# Mutating an antibody Fv against a bacterial DUF4375 protein

The target is a bacterial DUF4375 domain-containing protein: MATTEERDIFNNEYVQIYTNGSGNIVLLFQNEVEKTLAIGEQMNEINEEAYMNGYNWDAFFNYYLEENAPDILESMESDPEAGSYAAYFEDTAENEQKAKRFADIIISLIENEEEIYKILREKGDEIEWD

The starting Fv, with its heavy chain (HC) and light chain (LC) each numbered sequentially: VH: EVQLVESGGGLIQPGGSLRLSCVVSGFNVIFNIMSWIRQAPGKGLEWVSVIYGSGEIYYADSVKGRFTISRDSSQNTLYLQMNSLRAEDTAVYYCARDNGALDAWGQGTLVTVSS VL: DIQMTQSPSPLSASVGDRVTITCQASQDIGSLLNWYQQKPGKAPKLLIHDASTLQAGVPSRFSGSGSGTDFTFTISSLQPEDIATYYCQQNDDEELTFGGGTKVEIK

Structure prediction before any mutation:
Amino acid sequence: MATTEERDIFNNEYVQIYTNGSGNIVLLFQNEVEKTLAIGEQMNEINEEAYMNGYNWDAFFNYYLEENAPDILESMESDPEAGSYAAYFEDTAENEQKAKRFADIIISLIENEEEIYKILREKGDEIEWD
Amino acid sequence: EVQLVESGGGLIQPGGSLRLSCVVSGFNVIFNIMSWIRQAPGKGLEWVSVIYGSGEIYYADSVKGRFTISRDSSQNTLYLQMNSLRAEDTAVYYCARDNGALDAWGQGTLVTVSS
Amino acid sequence: DIQMTQSPSPLSASVGDRVTITCQASQDIGSLLNWYQQKPGKAPKLLIHDASTLQAGVPSRFSGSGSGTDFTFTISSLQPEDIATYYCQQNDDEELTFGGGTKVEIK
Repeated sequence: MATTEERDIFNNEYVQIYTNGSGNIVLLFQNEVEKTLAIGEQMNEINEEAYMNGYNWDAFFNYYLEENAPDILESMESDPEAGSYAAYFEDTAENEQKAKRFADIIISLIENEEEIYKILREKGDEIEWD
Repeated sequence: EVQLVESGGGLIQPGGSLRLSCVVSGFNVIFNIMSWIRQAPGKGLEWVSVIYGSGEIYYADSVKGRFTISRDSSQNTLYLQMNSLRAEDTAVYYCARDNGALDAWGQGTLVTVSS
Repeated sequence: DIQMTQSPSPLSASVGDRVTITCQASQDIGSLLNWYQQKPGKAPKLLIHDASTLQAGVPSRFSGSGSGTDFTFTISSLQPEDIATYYCQQNDDEELTFGGGTKVEIK
């Protein structure tokens, strides 16, 4: 049974997962730390539409998940803003695992950023940046 | 096409070492959760180790301190370094990809530890 | 770690029989349970994930149900090609665990 208690599920420099008091699992991506800002600048060098604010990270993650983990995408709703990215899941055990898998994907991409750049070079025009 | 191919099994004396390899095609080993699973002759499946896309690693208690999981992105290969081998490590070793379930498996490679 | 208890083992049945295998977790794992089929000399094959979701291409005679600690795998009408060992496996923990397996044989 999902609980409304607030709890921390995962914490890393780039990604946090926690529950809120409204029955949601929240994944926060830290798009404005030194490493992710540097990656975003390089992405913008590759593709002029990739300003890599929260909306653009949402666009990139939606593309990546559709191709690589569509079950995660089907269970989440994103709430991007210019300065932040968040994804919301209903608080269930299944969705906690999906949120953890999404965090794992994010961390692996940020720590192996050449894959991000390859995707932009090869598929950047297929991404819906708005 | 997703394909996983294990190799490196063989006959070894107790106390010896072997390194298993799992060459992967159809996906990148470093962007996927990868596990080793083993099966002693006539017995059930036993999980051995996992490496996450992020690089986090976990081991079964029975192999901690003796086995090391690793990967090499340039060769798209998963490894299991097995040291201080014991008779109870005799098994077919499988590598597998985990997407919430182990949805792709190799054919297995046999490790026999016998004096 | 999470202990998985699987029964019966072994199981003999006739072609056409309904076959039921149960799996019990030592703690609540939600629906985070998978079922595998392993034929002699072959690697295991994923049949069902998330307790009840069939993999693409898996015949509809296979089904799974349950949540929490008690799970059931069913073959509605046993076919000769279903002779295999079946394993449950929890995915609630970073340290995966399998049930002991159920060998299904034809009488």

Every structure and binding outcome described here is computed, not measured.

## Mutant 1

Changing HC tyrosine 52 to valine and LC glycine 30 to serine makes predicted binding far weaker than in the starting design. HC Tyr52 originally rests against target Asp104, while LC Gly30 only grazes target Ala93. Valine may be too short to replace the ring, but the mutant cannot be placed reliably on the target, and either mutation could be responsible. The starting design remains the current lead.

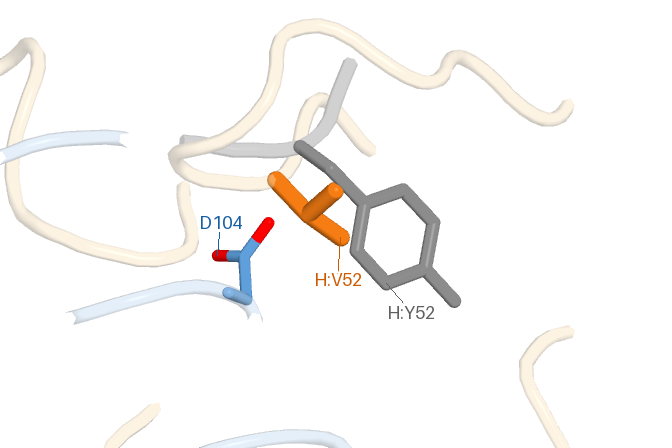
HC tyrosine 52 to valine beside target Asp104, with the old side chain gray, the new one orange and the target blue. Each close-up shows one of several predicted models, with close polar atoms joined by dashes; a bond that most other predictions lack is treated as absent in the text.

## Mutant 2

With HC phenylalanine 31 to tyrosine and HC glycine 53 to histidine, the Fv is predicted to bind far worse. In the current lead, HC Phe31 lies against target Ser108, Leu109, Asn112 and Glu115, and HC Gly53 makes a backbone hydrogen bond to target Asp104. No dependable binding geometry emerges for the mutant. Burying a new hydroxyl can be costly, and histidine may crowd a spot where glycine lets the backbone approach closely.

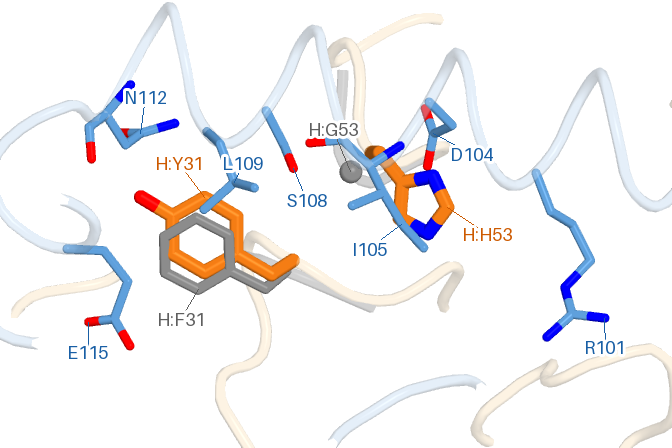
HC phenylalanine 31 to tyrosine and glycine 53 to histidine, overlaid on the current lead's pose near target Asp104, Ser108 and Leu109.

## Mutant 3

HC phenylalanine 31 to tyrosine now comes with LC serine 31 to glycine, LC aspartate 50 to leucine and LC asparagine 91 to histidine. Computed binding goes down sharply.

Beforehand, LC Ser31 and LC Asn91 brush target Glu94 and Gln97, respectively, and LC Asp50 sits against the similarly charged target Glu94. Removing that repulsion should help in principle, yet the mutant has no reliable placement. HC Tyr31 is a suspect shared with mutant 2, though neither case isolates it.

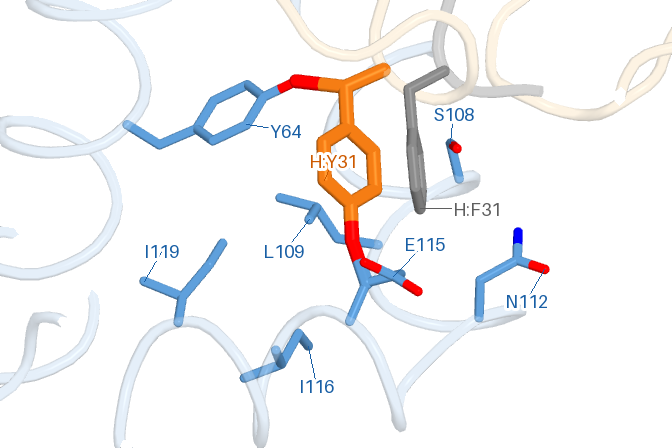
HC phenylalanine 31 to tyrosine among target Tyr64, Ser108, Leu109, Asn112 and Glu115.

## Mutant 4

Together, HC isoleucine 30 to alanine, HC serine 54 to alanine, HC glycine 100 to serine and LC serine 31 to proline are predicted to destabilize the complex greatly. In the current lead, HC Ile30 leans on target Asn112, while HC Ser54 hydrogen-bonds to target Asp104 through both backbone and side chain and touches target Ile107. HC Gly100 and LC Ser31 only skim target Arg101 and Glu94.

The new contacts are uncertain. The alanines remove a hydroxyl and some packing surface, and proline restricts the backbone, any of which could matter.

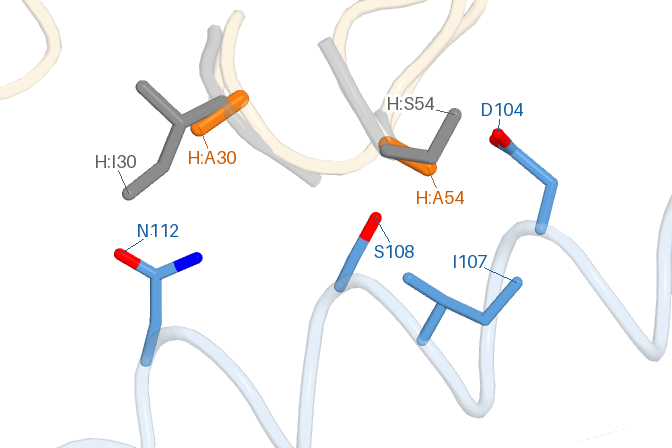
HC serine 54 to alanine and isoleucine 30 to alanine, with target Asp104, Ile107, Ser108 and Asn112.

## Mutant 5

The single mutation LC serine 31 to lysine makes predicted binding stronger. Where serine hardly reaches target Glu94, lysine packs against it and gains a backbone hydrogen bond to it. The close approach between the negative charges of LC Asp50 and target Glu94 also disappears. A long, positive side chain plausibly suits this acidic neighborhood, although no salt bridge is seen. This mutant becomes the current lead.

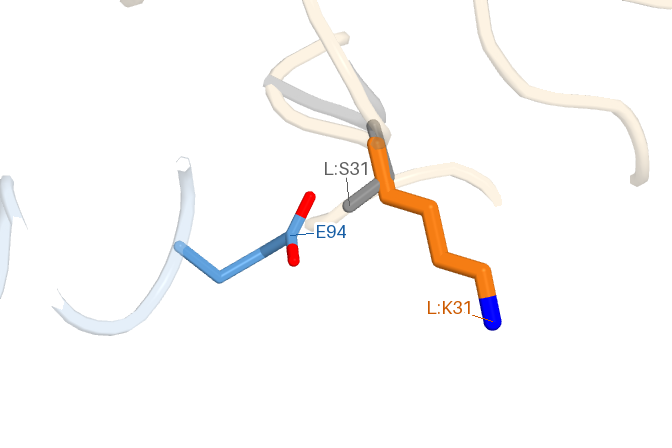
LC serine 31 to lysine beside target Glu94.

## Mutant 6

This mutant changes HC isoleucine 30 to glutamine, HC isoleucine 33 to aspartate, HC serine 54 to tyrosine and HC asparagine 99 to glutamine. It is predicted to bind far worse, and its position on the target is unresolved.

Most of the old contacts are light: HC Ile30 with target Ser108 and Asn112, HC Ile33 with target Arg101 and Asp104, and HC Asn99 with target Arg101. HC Ser54, however, makes hydrogen bonds to target Asp104 that a bulky tyrosine probably cannot reproduce. HC Asp33 might also repel that residue.

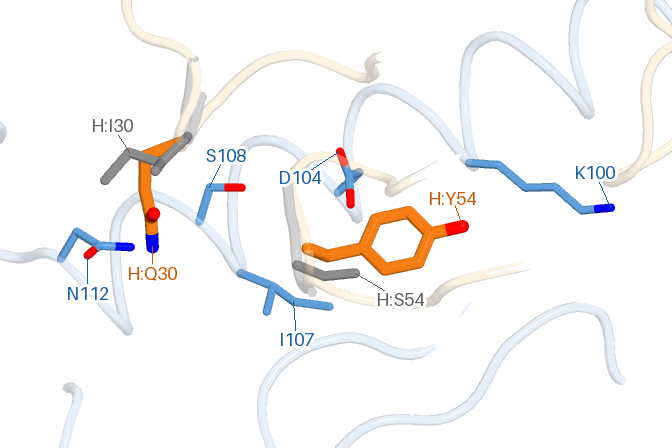
HC serine 54 to tyrosine and isoleucine 30 to glutamine, overlaid on the current lead's pose near target Asp104, Ile107 and Asn112.

## Mutant 7

After HC phenylalanine 31 to leucine and HC glutamate 56 to glutamine, computed binding goes up. Leucine keeps the packing against target Ser108, Leu109 and Glu115 but gives up Asn112, and nearby HC Asn28 gains a hydrogen bond to target Glu115. A smaller hydrophobic side chain may let the loop settle more comfortably.

HC position 56 has no lasting contact before or after, but losing a negative charge could help against an acidic target, so the credit cannot be assigned. Both mutations enter the current lead.

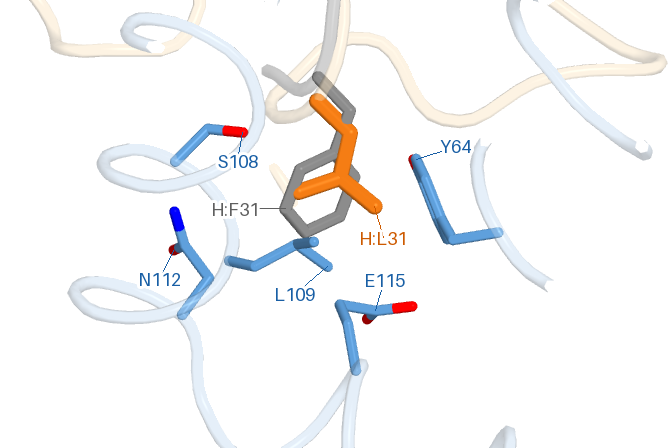
HC phenylalanine 31 to leucine, with target Tyr64, Ser108, Leu109, Asn112 and Glu115.

## Mutant 8

The mutations are HC leucine 31 to glycine, HC serine 54 to glycine, LC leucine 32 to glycine and LC aspartate 92 to glycine. Predicted binding is much weaker.

HC Gly31 retains only a faint touch on target Ser108. The packing of LC Leu32 against target Ala93, Glu94 and Gln97 shrinks to a graze of Glu94, and LC position 92 stays marginal. HC Gly54 keeps the backbone bond to target Asp104 but loses the side-chain bond and the Ile107 contact. HC Ile30 stops packing against target Asn112, and LC Asp50 nears the like charge of target Asp71.

New hydrogen bonds link HC Gly53 and Gly54 to target Ser108, and HC Asn99 to target Arg101, but apparently cannot compensate for the missing side chains.

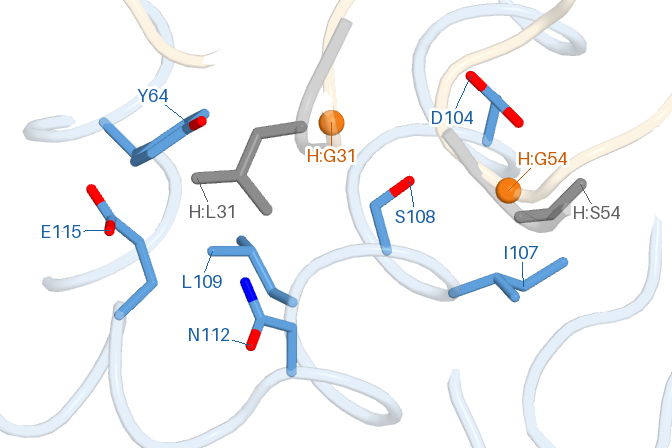
HC serine 54 to glycine and leucine 31 to glycine, with target Asp104, Ile107, Ser108, Leu109 and Glu115.

## Mutant 9

Mutating HC tyrosine 58 to leucine and LC glutamate 94 to tyrosine leaves computed binding about the same. Neither position holds a persistent contact with the target in either form, which probably explains why such large chemical changes matter so little. Neither is carried forward.

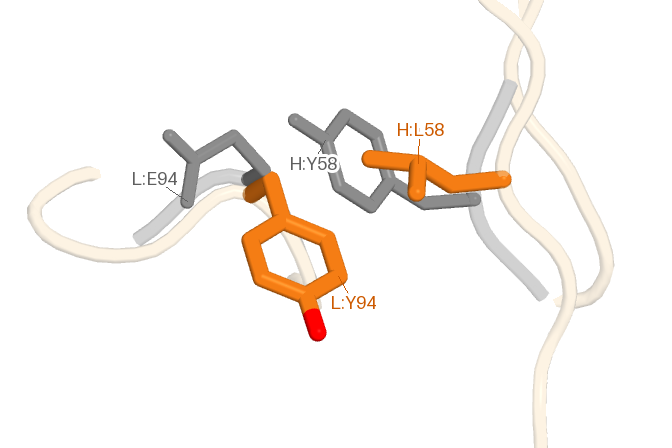
LC glutamate 94 to tyrosine and HC tyrosine 58 to leucine, with no target residue near enough to draw.

## Mutant 10

Combining HC asparagine 28 to glycine, HC tyrosine 52 to lysine, LC glycine 30 to asparagine and LC aspartate 92 to tyrosine is predicted to destabilize the complex severely. HC position 28 loses its hydrogen bond to target Glu115, and LC Lys31 loses its backbone bond to target Glu94. HC Lys52 lies against target Asp104, as tyrosine does, without forming a salt bridge.

There are gains too: LC Asn30 packs against target Ala93, and backbone hydrogen bonds join LC Tyr92 to target Gln97 and HC Ile30 and Gly53 to target Ser108. This mixed picture does not explain so large a drop.

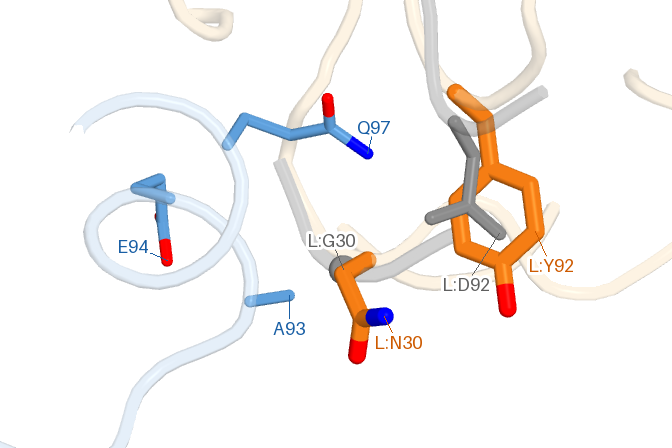
LC glycine 30 to asparagine and aspartate 92 to tyrosine, with target Ala93, Glu94 and Gln97.

## Mutant 11

With LC asparagine 91 to serine, predicted binding is essentially unchanged. Both small polar residues only just reach target Gln97, suggesting that the asparagine amide contributes little. The current lead keeps LC Asn91.

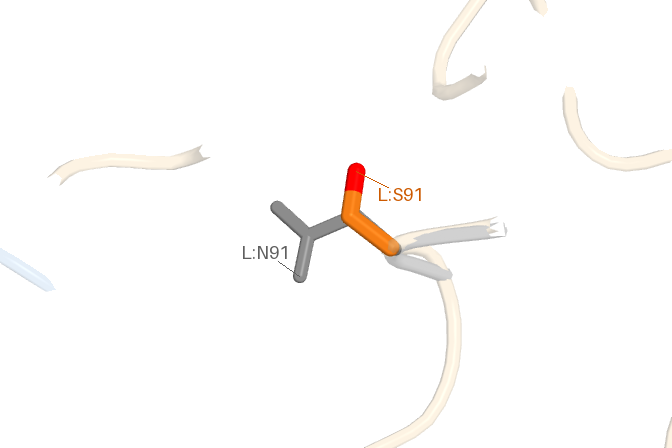
LC asparagine 91 to serine, with no target residue close enough to be shown.

## Mutant 12

An Fv carrying HC tyrosine 52 to arginine, LC glycine 30 to tyrosine, LC leucine 32 to lysine and LC asparagine 91 to threonine is predicted to bind far worse. It replaces both the ring against target Asp104 and the leucine against target Ala93, Glu94 and Gln97; the other positions make only glancing contacts. No trustworthy arrangement of the complex results, so the cause is unclear. Placing positive charges near acidic residues is evidently not sufficient, perhaps because shape matters too.

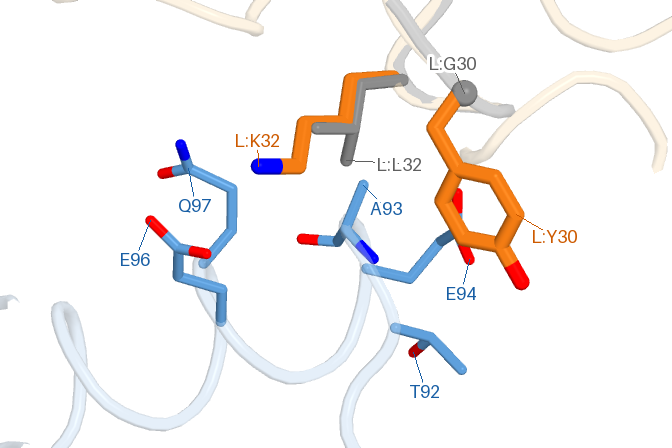
LC leucine 32 to lysine and glycine 30 to tyrosine, overlaid on the current lead's pose near target Ala93, Glu94 and Gln97.

## Mutant 13

HC glycine 100 to tyrosine, on its own, sends computed binding down steeply. Glycine merely brushes target Arg101, whereas tyrosine hydrogen-bonds to target Asp71 and packs against target Asp71, Gln97, Lys98 and Arg101. HC Asp98 even gains a salt bridge and a backbone hydrogen bond with target Arg101.

Meanwhile, LC Lys31 loses both its hydrogen bond and its packing with target Glu94. The ring may act as a wedge that shifts the LC away. A mutation that adds local contacts can still cost the interface as a whole.

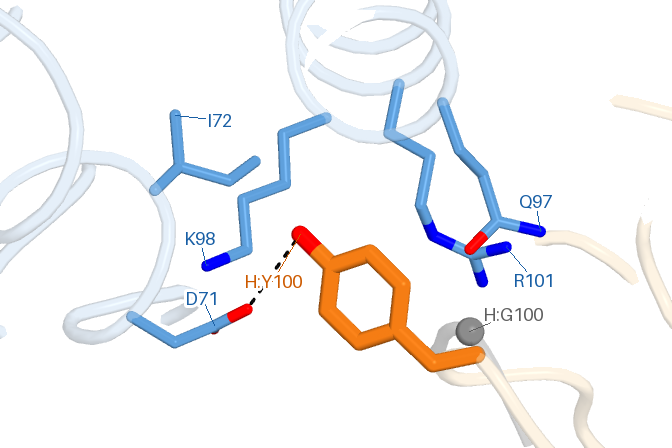
HC glycine 100 to tyrosine among target Asp71, Ile72, Gln97, Lys98 and Arg101.

## Mutant 14

HC asparagine 28 to threonine, LC glycine 30 to alanine, LC aspartate 92 to leucine and LC glutamate 95 to proline are jointly predicted to stabilize the complex. LC Leu92 makes a backbone hydrogen bond to target Gln97, which aspartate only grazes. HC Thr28 gives up the hydrogen bond to target Glu115 for a light touch. LC Ala30 still skims target Ala93 and Glu94, and LC position 95 remains without a stable contact.

The new bond may help, although mutant 10 shows that it is no guarantee. Removing two negative charges may also suit the acidic target. No mutation is isolated, and all four join the current lead.

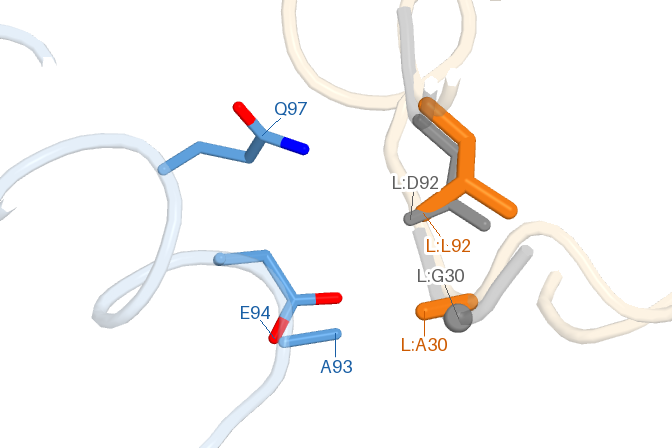
LC glycine 30 to alanine and aspartate 92 to leucine, with target Ala93, Glu94 and Gln97.

## Mutant 15

For HC isoleucine 33 to aspartate, HC tyrosine 52 to arginine, HC glycine 53 to tyrosine and LC alanine 30 to tyrosine, predicted binding is far weaker. All three original HC residues contact target Asp104, through a light touch, packing and a backbone hydrogen bond, respectively, while LC Ala30 borders target Ala93 and Glu94. The mutant cannot be positioned with confidence, so crowding and altered charge around target Asp104 are only a plausible explanation. The current lead stands.

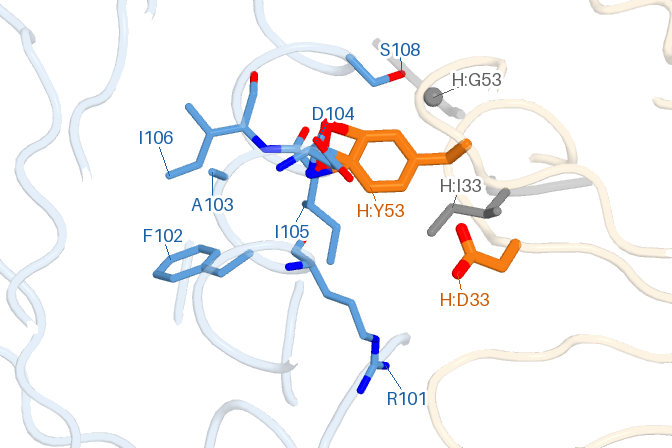
HC glycine 53 to tyrosine and isoleucine 33 to aspartate, with target Arg101, Asp104, Ile105 and Ser108.

## The final design

The best design overall is mutant 14: VH: EVQLVESGGGLIQPGGSLRLSCVVSGFTVILNIMSWIRQAPGKGLEWVSVIYGSGQIYYADSVKGRFTISRDSSQNTLYLQMNSLRAEDTAVYYCARDNGALDAWGQGTLVTVSS VL: DIQMTQSPSPLSASVGDRVTITCQASQDIAKLLNWYQQKPGKAPKLLIHDASTLQAGVPSRFSGSGSGTDFTFTISSLQPEDIATYYCQQNLDEPLTFGGGTKVEIK

It is predicted to bind far better than the starting Fv, with a confidently modelled interface. It carries HC Thr28, Leu31 and Gln56, and LC Ala30, Lys31, Leu92 and Pro95.

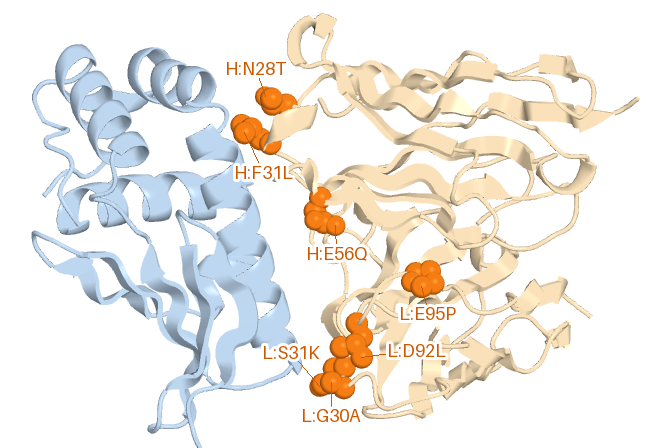
The final complex, with the target pale blue, the binder pale orange and side chains that differ from the start as orange spheres.

## What this target wants from a binder

Around target Asp104, the predictions favor keeping HC Tyr52, Gly53 and Ser54: a ring for packing, a glycine for close backbone approach and a small hydroxyl for hydrogen bonding. Every mutant altering this trio has much weaker predicted binding, though each also carries mutations elsewhere. Further along, target Ser108, Leu109, Asn112 and Glu115 appear suited to medium-sized hydrophobic side chains, supplied by HC Ile30 and Leu31.

At target Ala93, Glu94 and Gln97, the predictions favor LC Lys31, the only gain traced to a single mutation, alongside hydrophobic packing from LC Leu32 and a backbone hydrogen bond at LC Leu92. They also tentatively favor fewer acidic residues on the binder.

They argue against tyrosine at HC position 100 and, less directly, against tyrosine at HC position 31, bulky residues at HC positions 53 and 54, and stripping packing side chains to glycine. Extra contacts are not favored when they come at the expense of the hold of LC Lys31 on target Glu94.